A minibinder against a DUF1878 protein from Croceifilum oryzae

The surface that our binder covered was part helix and part loop, with hydrophobic side chains lying among charged and polar ones. It belonged to a DUF1878 domain-containing protein from Croceifilum oryzae, and the sequence used may be just one domain of it. Every structure and binding effect here was computed, not measured.

The target: MEKNVADELSKLRYHMKLMQQIVFNPEKNAFFMSVIDYDISENQVRAILKVMSAFSYRLEKKVDEPSKNDPDPALIQFGISSEELYSDQKPSLDEFSKYLQGIYPKSMNPEYLLKSLKVQSMFTDVCEYLLD

The starting binder, 94 residues long: DEEKEVTVESGDKKVILTKKTEKDGDETTYTLRAIVKDKNGILFKQEVKVKADDGDDDDDDDADDEILEAVREIFLNIEFLFGIDLSPVLDLLQ

A model of the two together, with the target as the first chain:
């Protein structure tokens, strides 16, 4: 009971901080608006960004970059293994959608989320690749 | 061509801020890049490009204003996402 209230208060505080930015520049903050509209928690945001980071790494295909990754705490709670996430294959929208379903087990349009990240210039190369 | 880089460490995270100036004839491109990383790799990246044509290149207030706005937005996004206050290093990127 107390834990549930504390988690909800933390989420509310996080969303209120994001709303302060949105109020001044709503068109420029589409991702933060999505976080609030879909009731996304801070831990879920970190997981989404980590998936994007991994996709960015795979798309750049840096030669013999770190091939072995330790389990990522931001993703373990959502059932995403580092071995799958850092595969040799190029990422795809289907793969993103699969990870997003594990992170956010409610209905969400993965292309809308990617477009909202692109609006804020976050991981633009990955967003453009997946939305092609 | 010119590049400035500032690194800020905060807890277990490192923020790498880069302002790159590239001139190609009469066109100047400013690239503002921010990367947040921890021991496990990159957590966030954002890149904004601002282009300026020749003309009045010494006091191009429009380009300077766009650069400052982009830096301010990058700093706010990082503060909102990671709780890292980058305002102390704003002057180092100018």
């Amino acid at each position: 009971m107390e834990k549930n209230v504390a988690d909800e208060l933390s989420k509310l505080r996080y969303h209120m901080k994001l709303m302060q930015q949105i109020v001044f520049n709503p068109e420029k903050n589409a991702f933060f608006m999505s976080v609030i509209d879909y009731d996304i928690s801070e831990n879920q945001v970190r997981a989404i960004l980590k998936v994007m980071s991994a996709f960015s790494y795979r798309l750049e295909k840096k030669v013999d970059e770190p091939s072995k990754n330790d389990p990522d705490p931001a993703l373990i709670q959502f059932g995403i293994s580092s071995e799958e996430l850092y595969s040799d294959q190029k990422p795809s929208l289907d793969e993103f959608s699969k990870y997003l379903q594990g992170i956010y087990p409610k209905s969400m349009n993965p292309e809308y989320l990617l477009k909202s990240l692109k609006v804020q210039s976050m991981f633009t190369d990955v967003c453009e690749y997946l939305l092609d | 061509d010119e590049e400035k880089e500032v690194t800020v460490e905060s807890g277990d995270k490192k923020v790498i801020l880069t302002k790159k100036t590239e001139k190609d004839g009469d066109e100047t491109t400013y690239t503002l890049r921010a990367i947040v990383k921890d021991k496990n790799g990159i957590l966030f990246k954002q890149e904004v490009k601002v282009k300026a044509d020749d003309g009045d290149d010494d006091d191009d207030d429009d380009a300077d204003d766009e650069i400052l706005e982009a830096v301010r937005e990058i700093f706010l996004n990082i503060e909102f996402l990671f709780g890292i206050d980058l305002s102390p290093v704003l002057d180092l990127l100018q």

At the outset, a binder loop carrying N40 and I42 met target K50 and S53. The binder's fourth strand ran along the target loop from Q120 to F123, and its first helix lay against target Q21, K28, F32, L49 and M122. Each trial made one mutation in the parent sequence, meaning the best binder up to that point.

Trial 1. We began in the binder's helix with L81Y, at a leucine that rested against target F32 and L49. The short version for L81Y: likely far worse binding. No reliable binding arrangement emerged, so we had no new contacts to inspect. Perhaps the tyrosine was too large, or its hydroxyl too polar, for this hydrophobic spot. The leucine stayed.

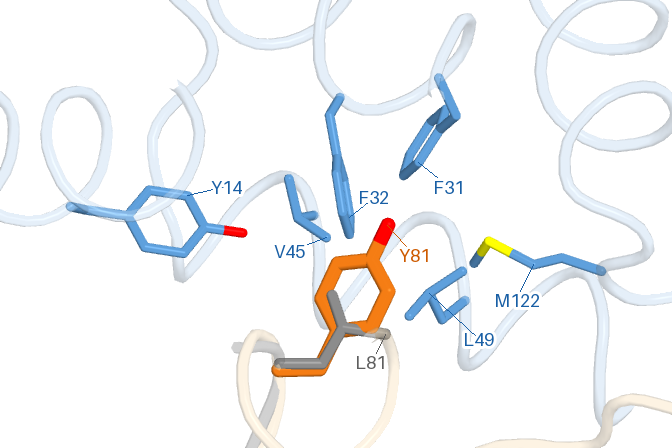
L81Y near target F32, L49 and M122, with the old side chain in gray, the new one in orange and target residues in blue. Only one of the repeated predictions is pictured each time, with dashes for its possible hydrogen bonds; the text counts only contacts that most of the models share.

Trial 2. F44N replaced a phenylalanine on the binder's strand that leaned on target M122. After F44N, the binder was predicted to hold the target more tightly than the parent sequence did. The asparagine only brushed target L49, M122 and F123, but binder Q46 and L81 now both reached M122, and Q46 gave up its hydrogen bond to the backbone of target Q120. Removing the ring may have let its neighbors settle closer. F44N was carried forward.

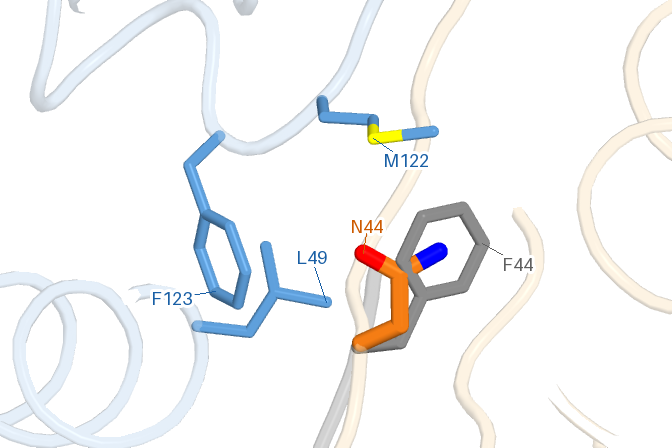
F44N with target L49, M122 and F123.

Trial 3. Next door, K45E reversed a charge. The lysine formed salt bridges with target E60 and D125, hydrogen-bonded to S56, and met F123 through both packing and a backbone hydrogen bond. The K45E variant showed essentially unchanged predicted binding and was not kept. Glutamate lost the salt bridges but preserved the rest, which suggested that those charge pairs contributed little overall.

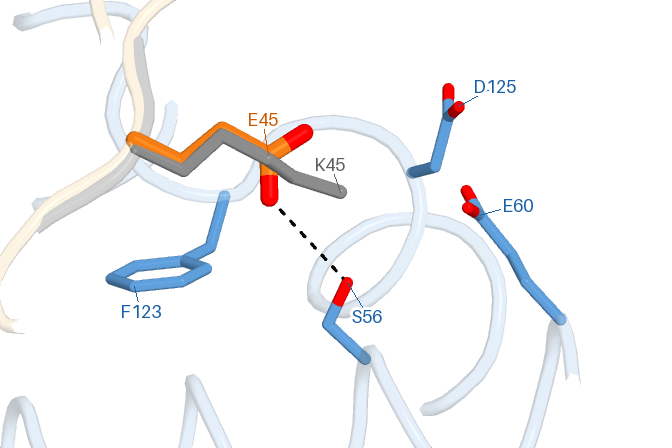
K45E with target S56, E60, F123 and D125.

Trial 4. L81M returned to the helix leucine, which by now touched target F32, L49 and M122. In short, the prediction was much weaker binding. Methionine kept F32 and M122 but lost L49, and among other shifts, binder I42 lost its backbone hydrogen bond to target S53. Taken with the tyrosine result, this suggested that the site needed leucine's compact, branched shape as well as its hydrophobicity.

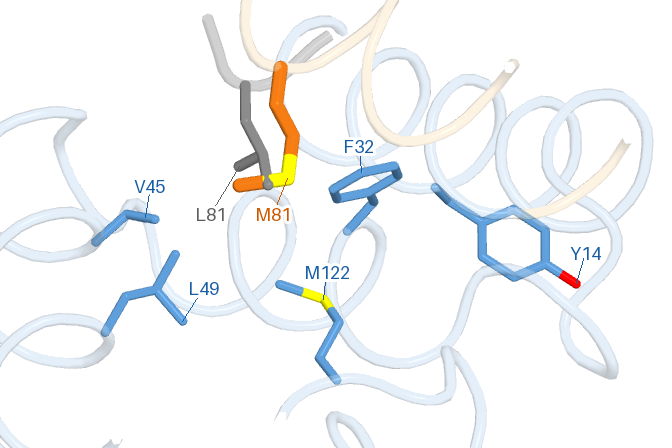
L81M with target F32, V45, L49 and M122.

Trial 5. In the binder's loop, I42N changed an isoleucine that lay against target S53 and F123 and bonded to S53 through its backbone. After I42N, the modelled hold was far looser than that of the parent sequence. The backbone bond survived, but the side-chain packing vanished. Binder N40 also lost its bond to target K50, and binder L81 slipped off target L49. The hydrophobic side chain had probably helped seat the whole loop.

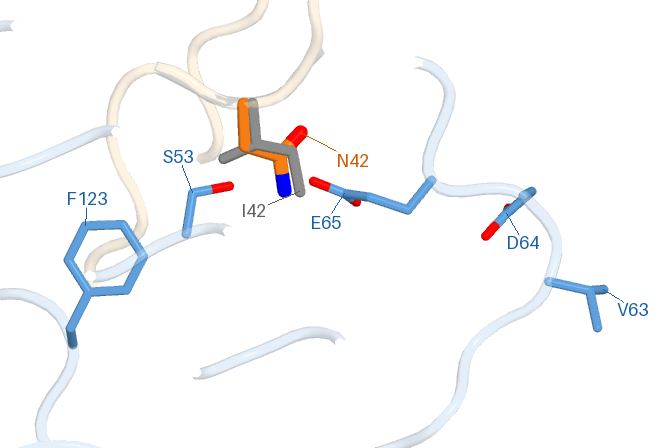
I42N with target S53 and F123.

Trial 6. N77L altered a helix asparagine that sat against target F32 and M122 and hydrogen-bonded to both the backbone and side chain of target Q120. The N77L variant showed far poorer computed binding. Leucine still touched those residues, but its side chain could make no hydrogen bonds, and binder L81 lost its packing with M122. Hydrophobic contact apparently could not replace a well-placed amide, so the asparagine remained.

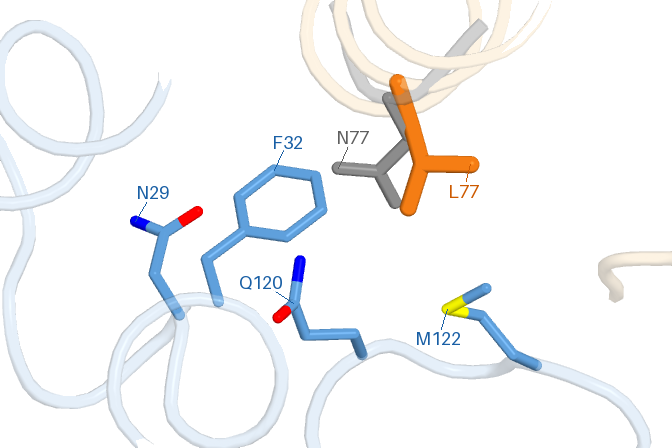
N77L with target N29, F32, Q120 and M122.

Trial 7. V48N took us to a strand valine that only grazed target S121. The short version: binding was likely far worse. The asparagine gained a hydrogen bond to S121, yet binder N77 and L81 both lost their packing against target M122. The local contacts did not explain so large a drop. One possibility was that valine, which favors strands much more than asparagine does, supported the binder's own fold.

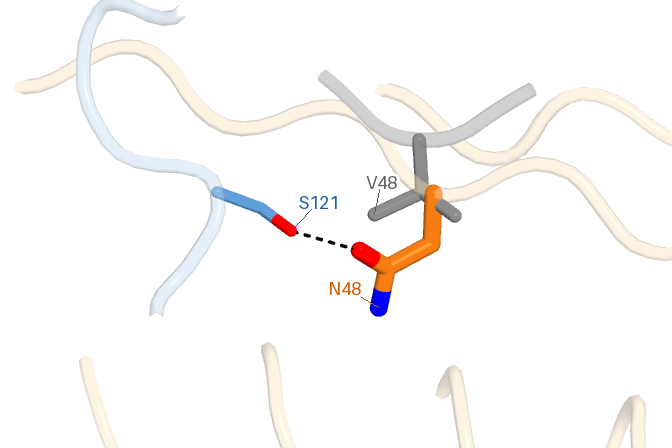
V48N beside target S121.

Trial 8. E73F put an aromatic ring in place of a helix glutamate that lay against target K28 and formed a salt bridge with it. After E73F, the binder was expected to hold on about as tightly as the parent sequence, which we retained. The ring contacted target K28 and Q120, while binder N77 gained a bond to target N29. Those gains may have been offset by losing the salt bridge and the helix's packing against target M122.

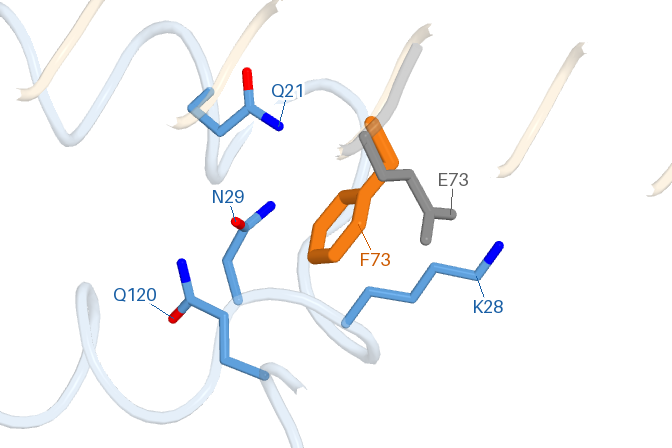
E73F with target Q21, K28, N29 and Q120.

Trial 9. One helical turn away, E69V replaced another glutamate paired with target K28. The E69V variant showed about the same predicted binding and was set aside. Valine scarcely reached the lysine, and the salt bridge was gone. As at binder position 45, a charge pair seemed dispensable, perhaps because water competed well for the charged groups.

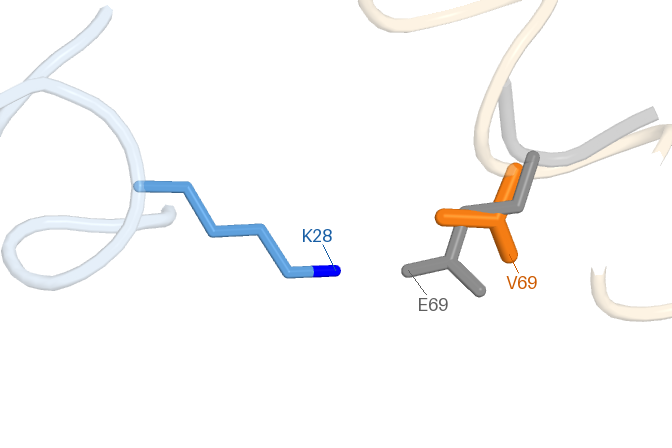
E69V beside target K28.

Trial 10. L43Y enlarged a strand leucine that made only glancing contact with target L49. Put briefly, L43Y likely made binding far worse. The tyrosine pressed against target K50 and hydrogen-bonded to D72, while binder N77 lost its packing with target M122. So the new contacts did not pay, possibly because the bulky ring kept the rest of the interface from seating properly.

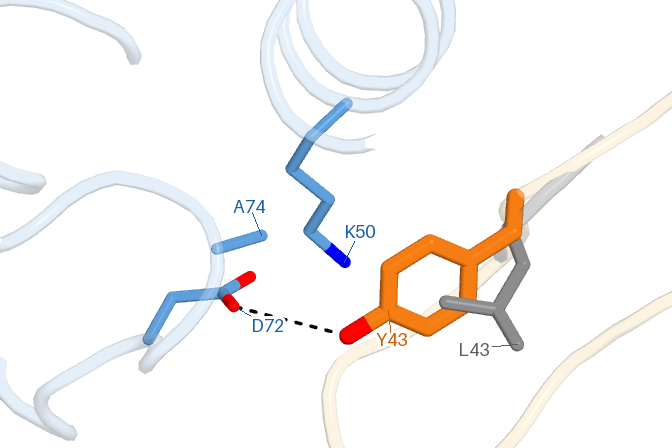
L43Y with target K50, D72 and A74.

Trial 11. E73Q revisited the helix glutamate that lay against target K28, removing its charge while keeping its size. After E73Q, the computed grip was tighter than that of the parent sequence. Glutamine left K28 and hydrogen-bonded to target N29, although binder I42 stopped packing against target S53. An amide can donate hydrogen bonds as well as accept them, which plausibly suited N29. E73Q joined F44N in the parent sequence.

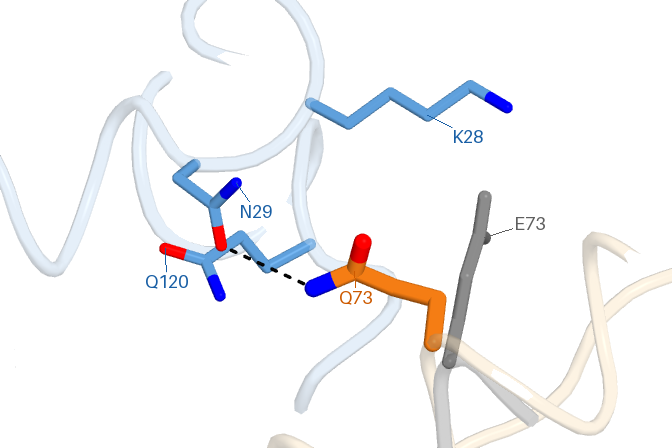
E73Q with target K28, N29 and Q120.

Trial 12. L76S shortened a helix leucine that rested on target Q21. The L76S variant showed no real change in modelled binding, and we kept the leucine. Serine hardly reached Q21, so this contact between a hydrophobic side chain and a polar one had probably been worth little.

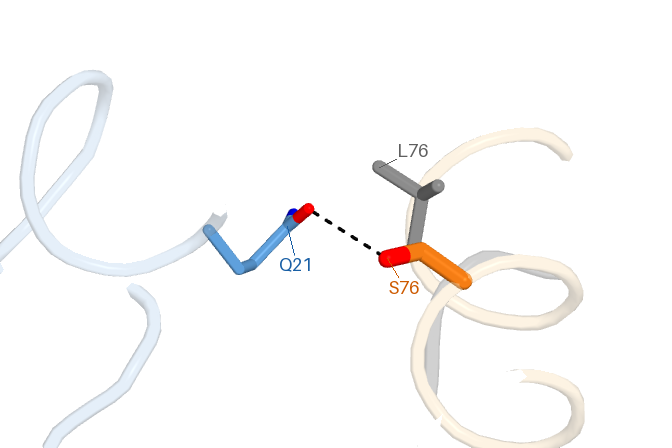
L76S beside target Q21.

Trial 13. Q73T exchanged the binder's new glutamine, bonded to target N29, for a shorter polar residue. The short version for Q73T: likely worse binding. Threonine made no lasting contact with the target. It presumably lacked the reach that glutamate, phenylalanine and glutamine all had, and its branching near the backbone may also have suited the helix less well. Glutamine stayed.

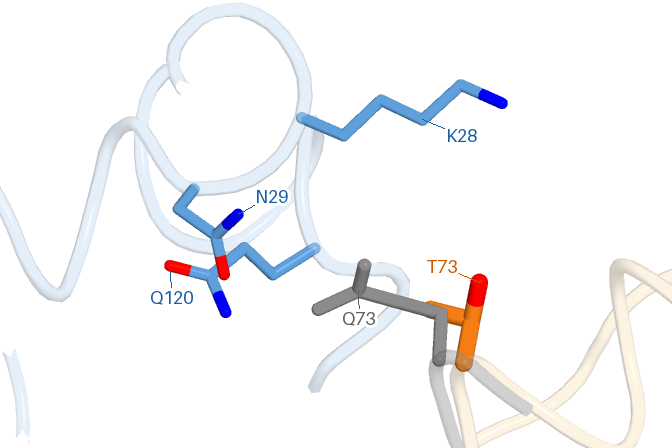
Q73T with target K28, N29 and Q120.

Trial 14. N40Y changed a loop asparagine that, in this parent sequence, only skimmed target K50 and D70. After N40Y, the binder was predicted to hold on about as firmly as before, so the mutation was dropped. The tyrosine lay against target D72 and P73. Packing added from a loop may have gained too little to outweigh the cost of holding the ring still.

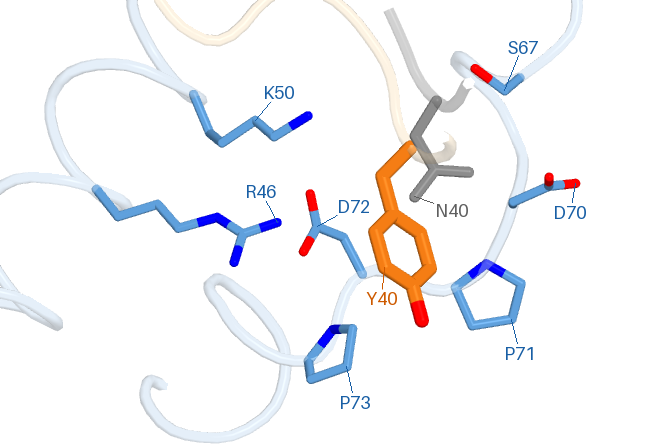
N40Y with target K50, D70, D72 and P73.

Trial 15. N44F restored the original phenylalanine where the binder's asparagine lightly touched target L49, M122 and F123. The N44F variant showed much poorer predicted binding. The ring regained M122, but binder Q46 lost that contact, binder I42 left target F123, and binder Q73 lost its bond to target N29. This supported our earlier inference that a ring here kept other residues from their partners.

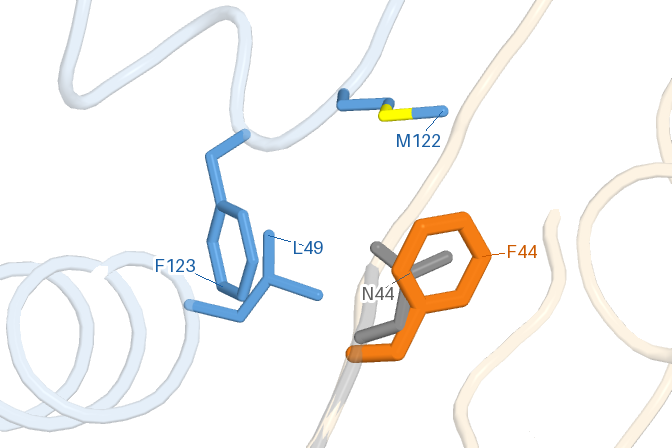
N44F with target L49, M122 and F123.

Trial 16. F80E placed a charge on the helix, where phenylalanine contacted target K17, Q21 and F32. In a phrase, there was likely no change in binding, and the parent sequence stood. Glutamate lay against target K17, L18 and F32. The ring evidently was not essential, perhaps because this partly polar patch could accommodate quite different side chains.

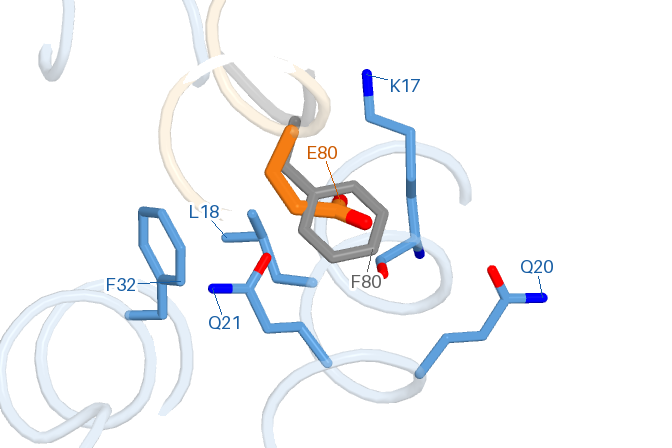
F80E with target K17, L18, Q21 and F32.

Trial 17. E47L changed a strand glutamate whose backbone hydrogen-bonded to the backbone of target S121. After E47L, the expected hold roughly matched that of the parent sequence, and glutamate was retained. Leucine made the same backbone bond. Since the contact ran through the main chain, the side chain probably mattered little.

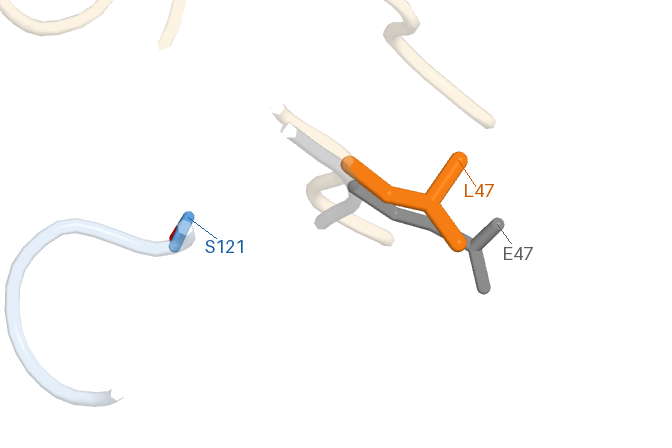
E47L beside target S121.

Trial 18. L43A trimmed the strand leucine, which now sat at the fringe of target L49, K50 and F123. The L43A variant showed better computed binding. Alanine itself made little contact, but the adjoining binder loop changed partners: D38 formed a salt bridge with target K50, N40 met target D72, and I42 traded packing with target F123 for S53. Given the opposite result with tyrosine, less bulk probably gave that loop room to settle. L43A was carried forward.

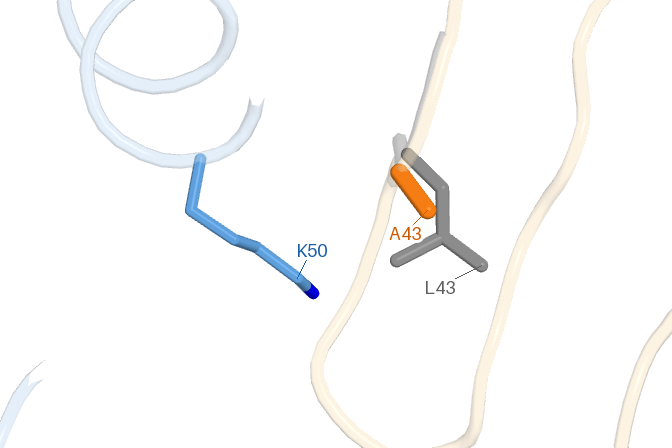
L43A beside target K50.

Trial 19. F80I replaced the helix phenylalanine, which in the new parent sequence rested on target F24 and F32. The short version for F80I: likely no change in binding, so it was not adopted. Isoleucine touched target Q21 and F32, and its backbone hydrogen-bonded to target K17. Every residue tried here kept contact with F32, which may have been all the position required.

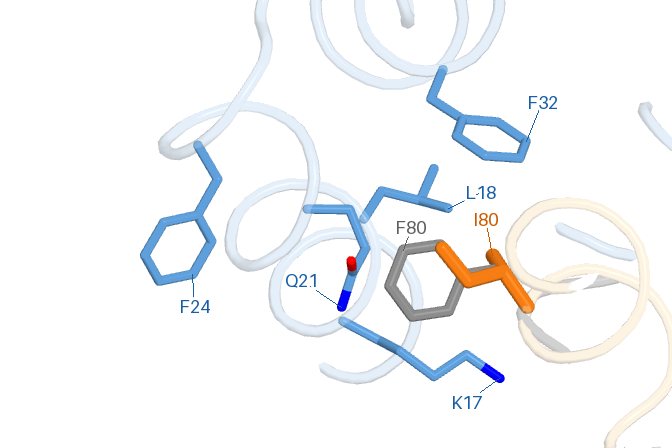
F80I with target K17, Q21, F24 and F32.

The best design overall was therefore L43A+F44N+E73Q, and it was predicted to bind far better than the starting binder, with a confidently modelled interface.

Its sequence: DEEKEVTVESGDKKVILTKKTEKDGDETTYTLRAIVKDKNGIANKQEVKVKADDGDDDDDDDADDEILEAVRQIFLNIEFLFGIDLSPVLDLLQ

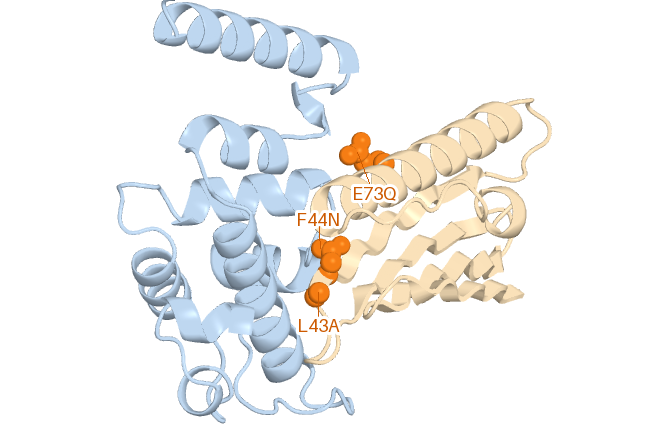
The whole final complex, with the target in pale blue, the binder in pale orange and the side chains of L43A+F44N+E73Q as orange spheres.

So what did this target want? On the binder's helix, the predictions favored leucine at 81 against target F32, L49 and M122, asparagine at 77 bonding to target Q120, and glutamine at 73 reaching target N29. In the loop and strand, they favored hydrophobic isoleucine at 42 beside target S53 and valine at 48, with the backbones of binder residues 45 and 47 paired to target F123 and S121. They also favored small side chains at binder positions 43 and 44, apparently because these let the neighbors make their contacts.

Binder positions 40, 45, 47, 69, 76 and 80 tolerated the mutations tried, even when salt bridges were lost. What the predictions disfavored was an aromatic ring at 43 or 44, tyrosine or methionine at 81, asparagine at 42 or 48, leucine at 77 and threonine at 73. Above all, they favored a binder that kept its closely fitted side chains and left them room to reach the target.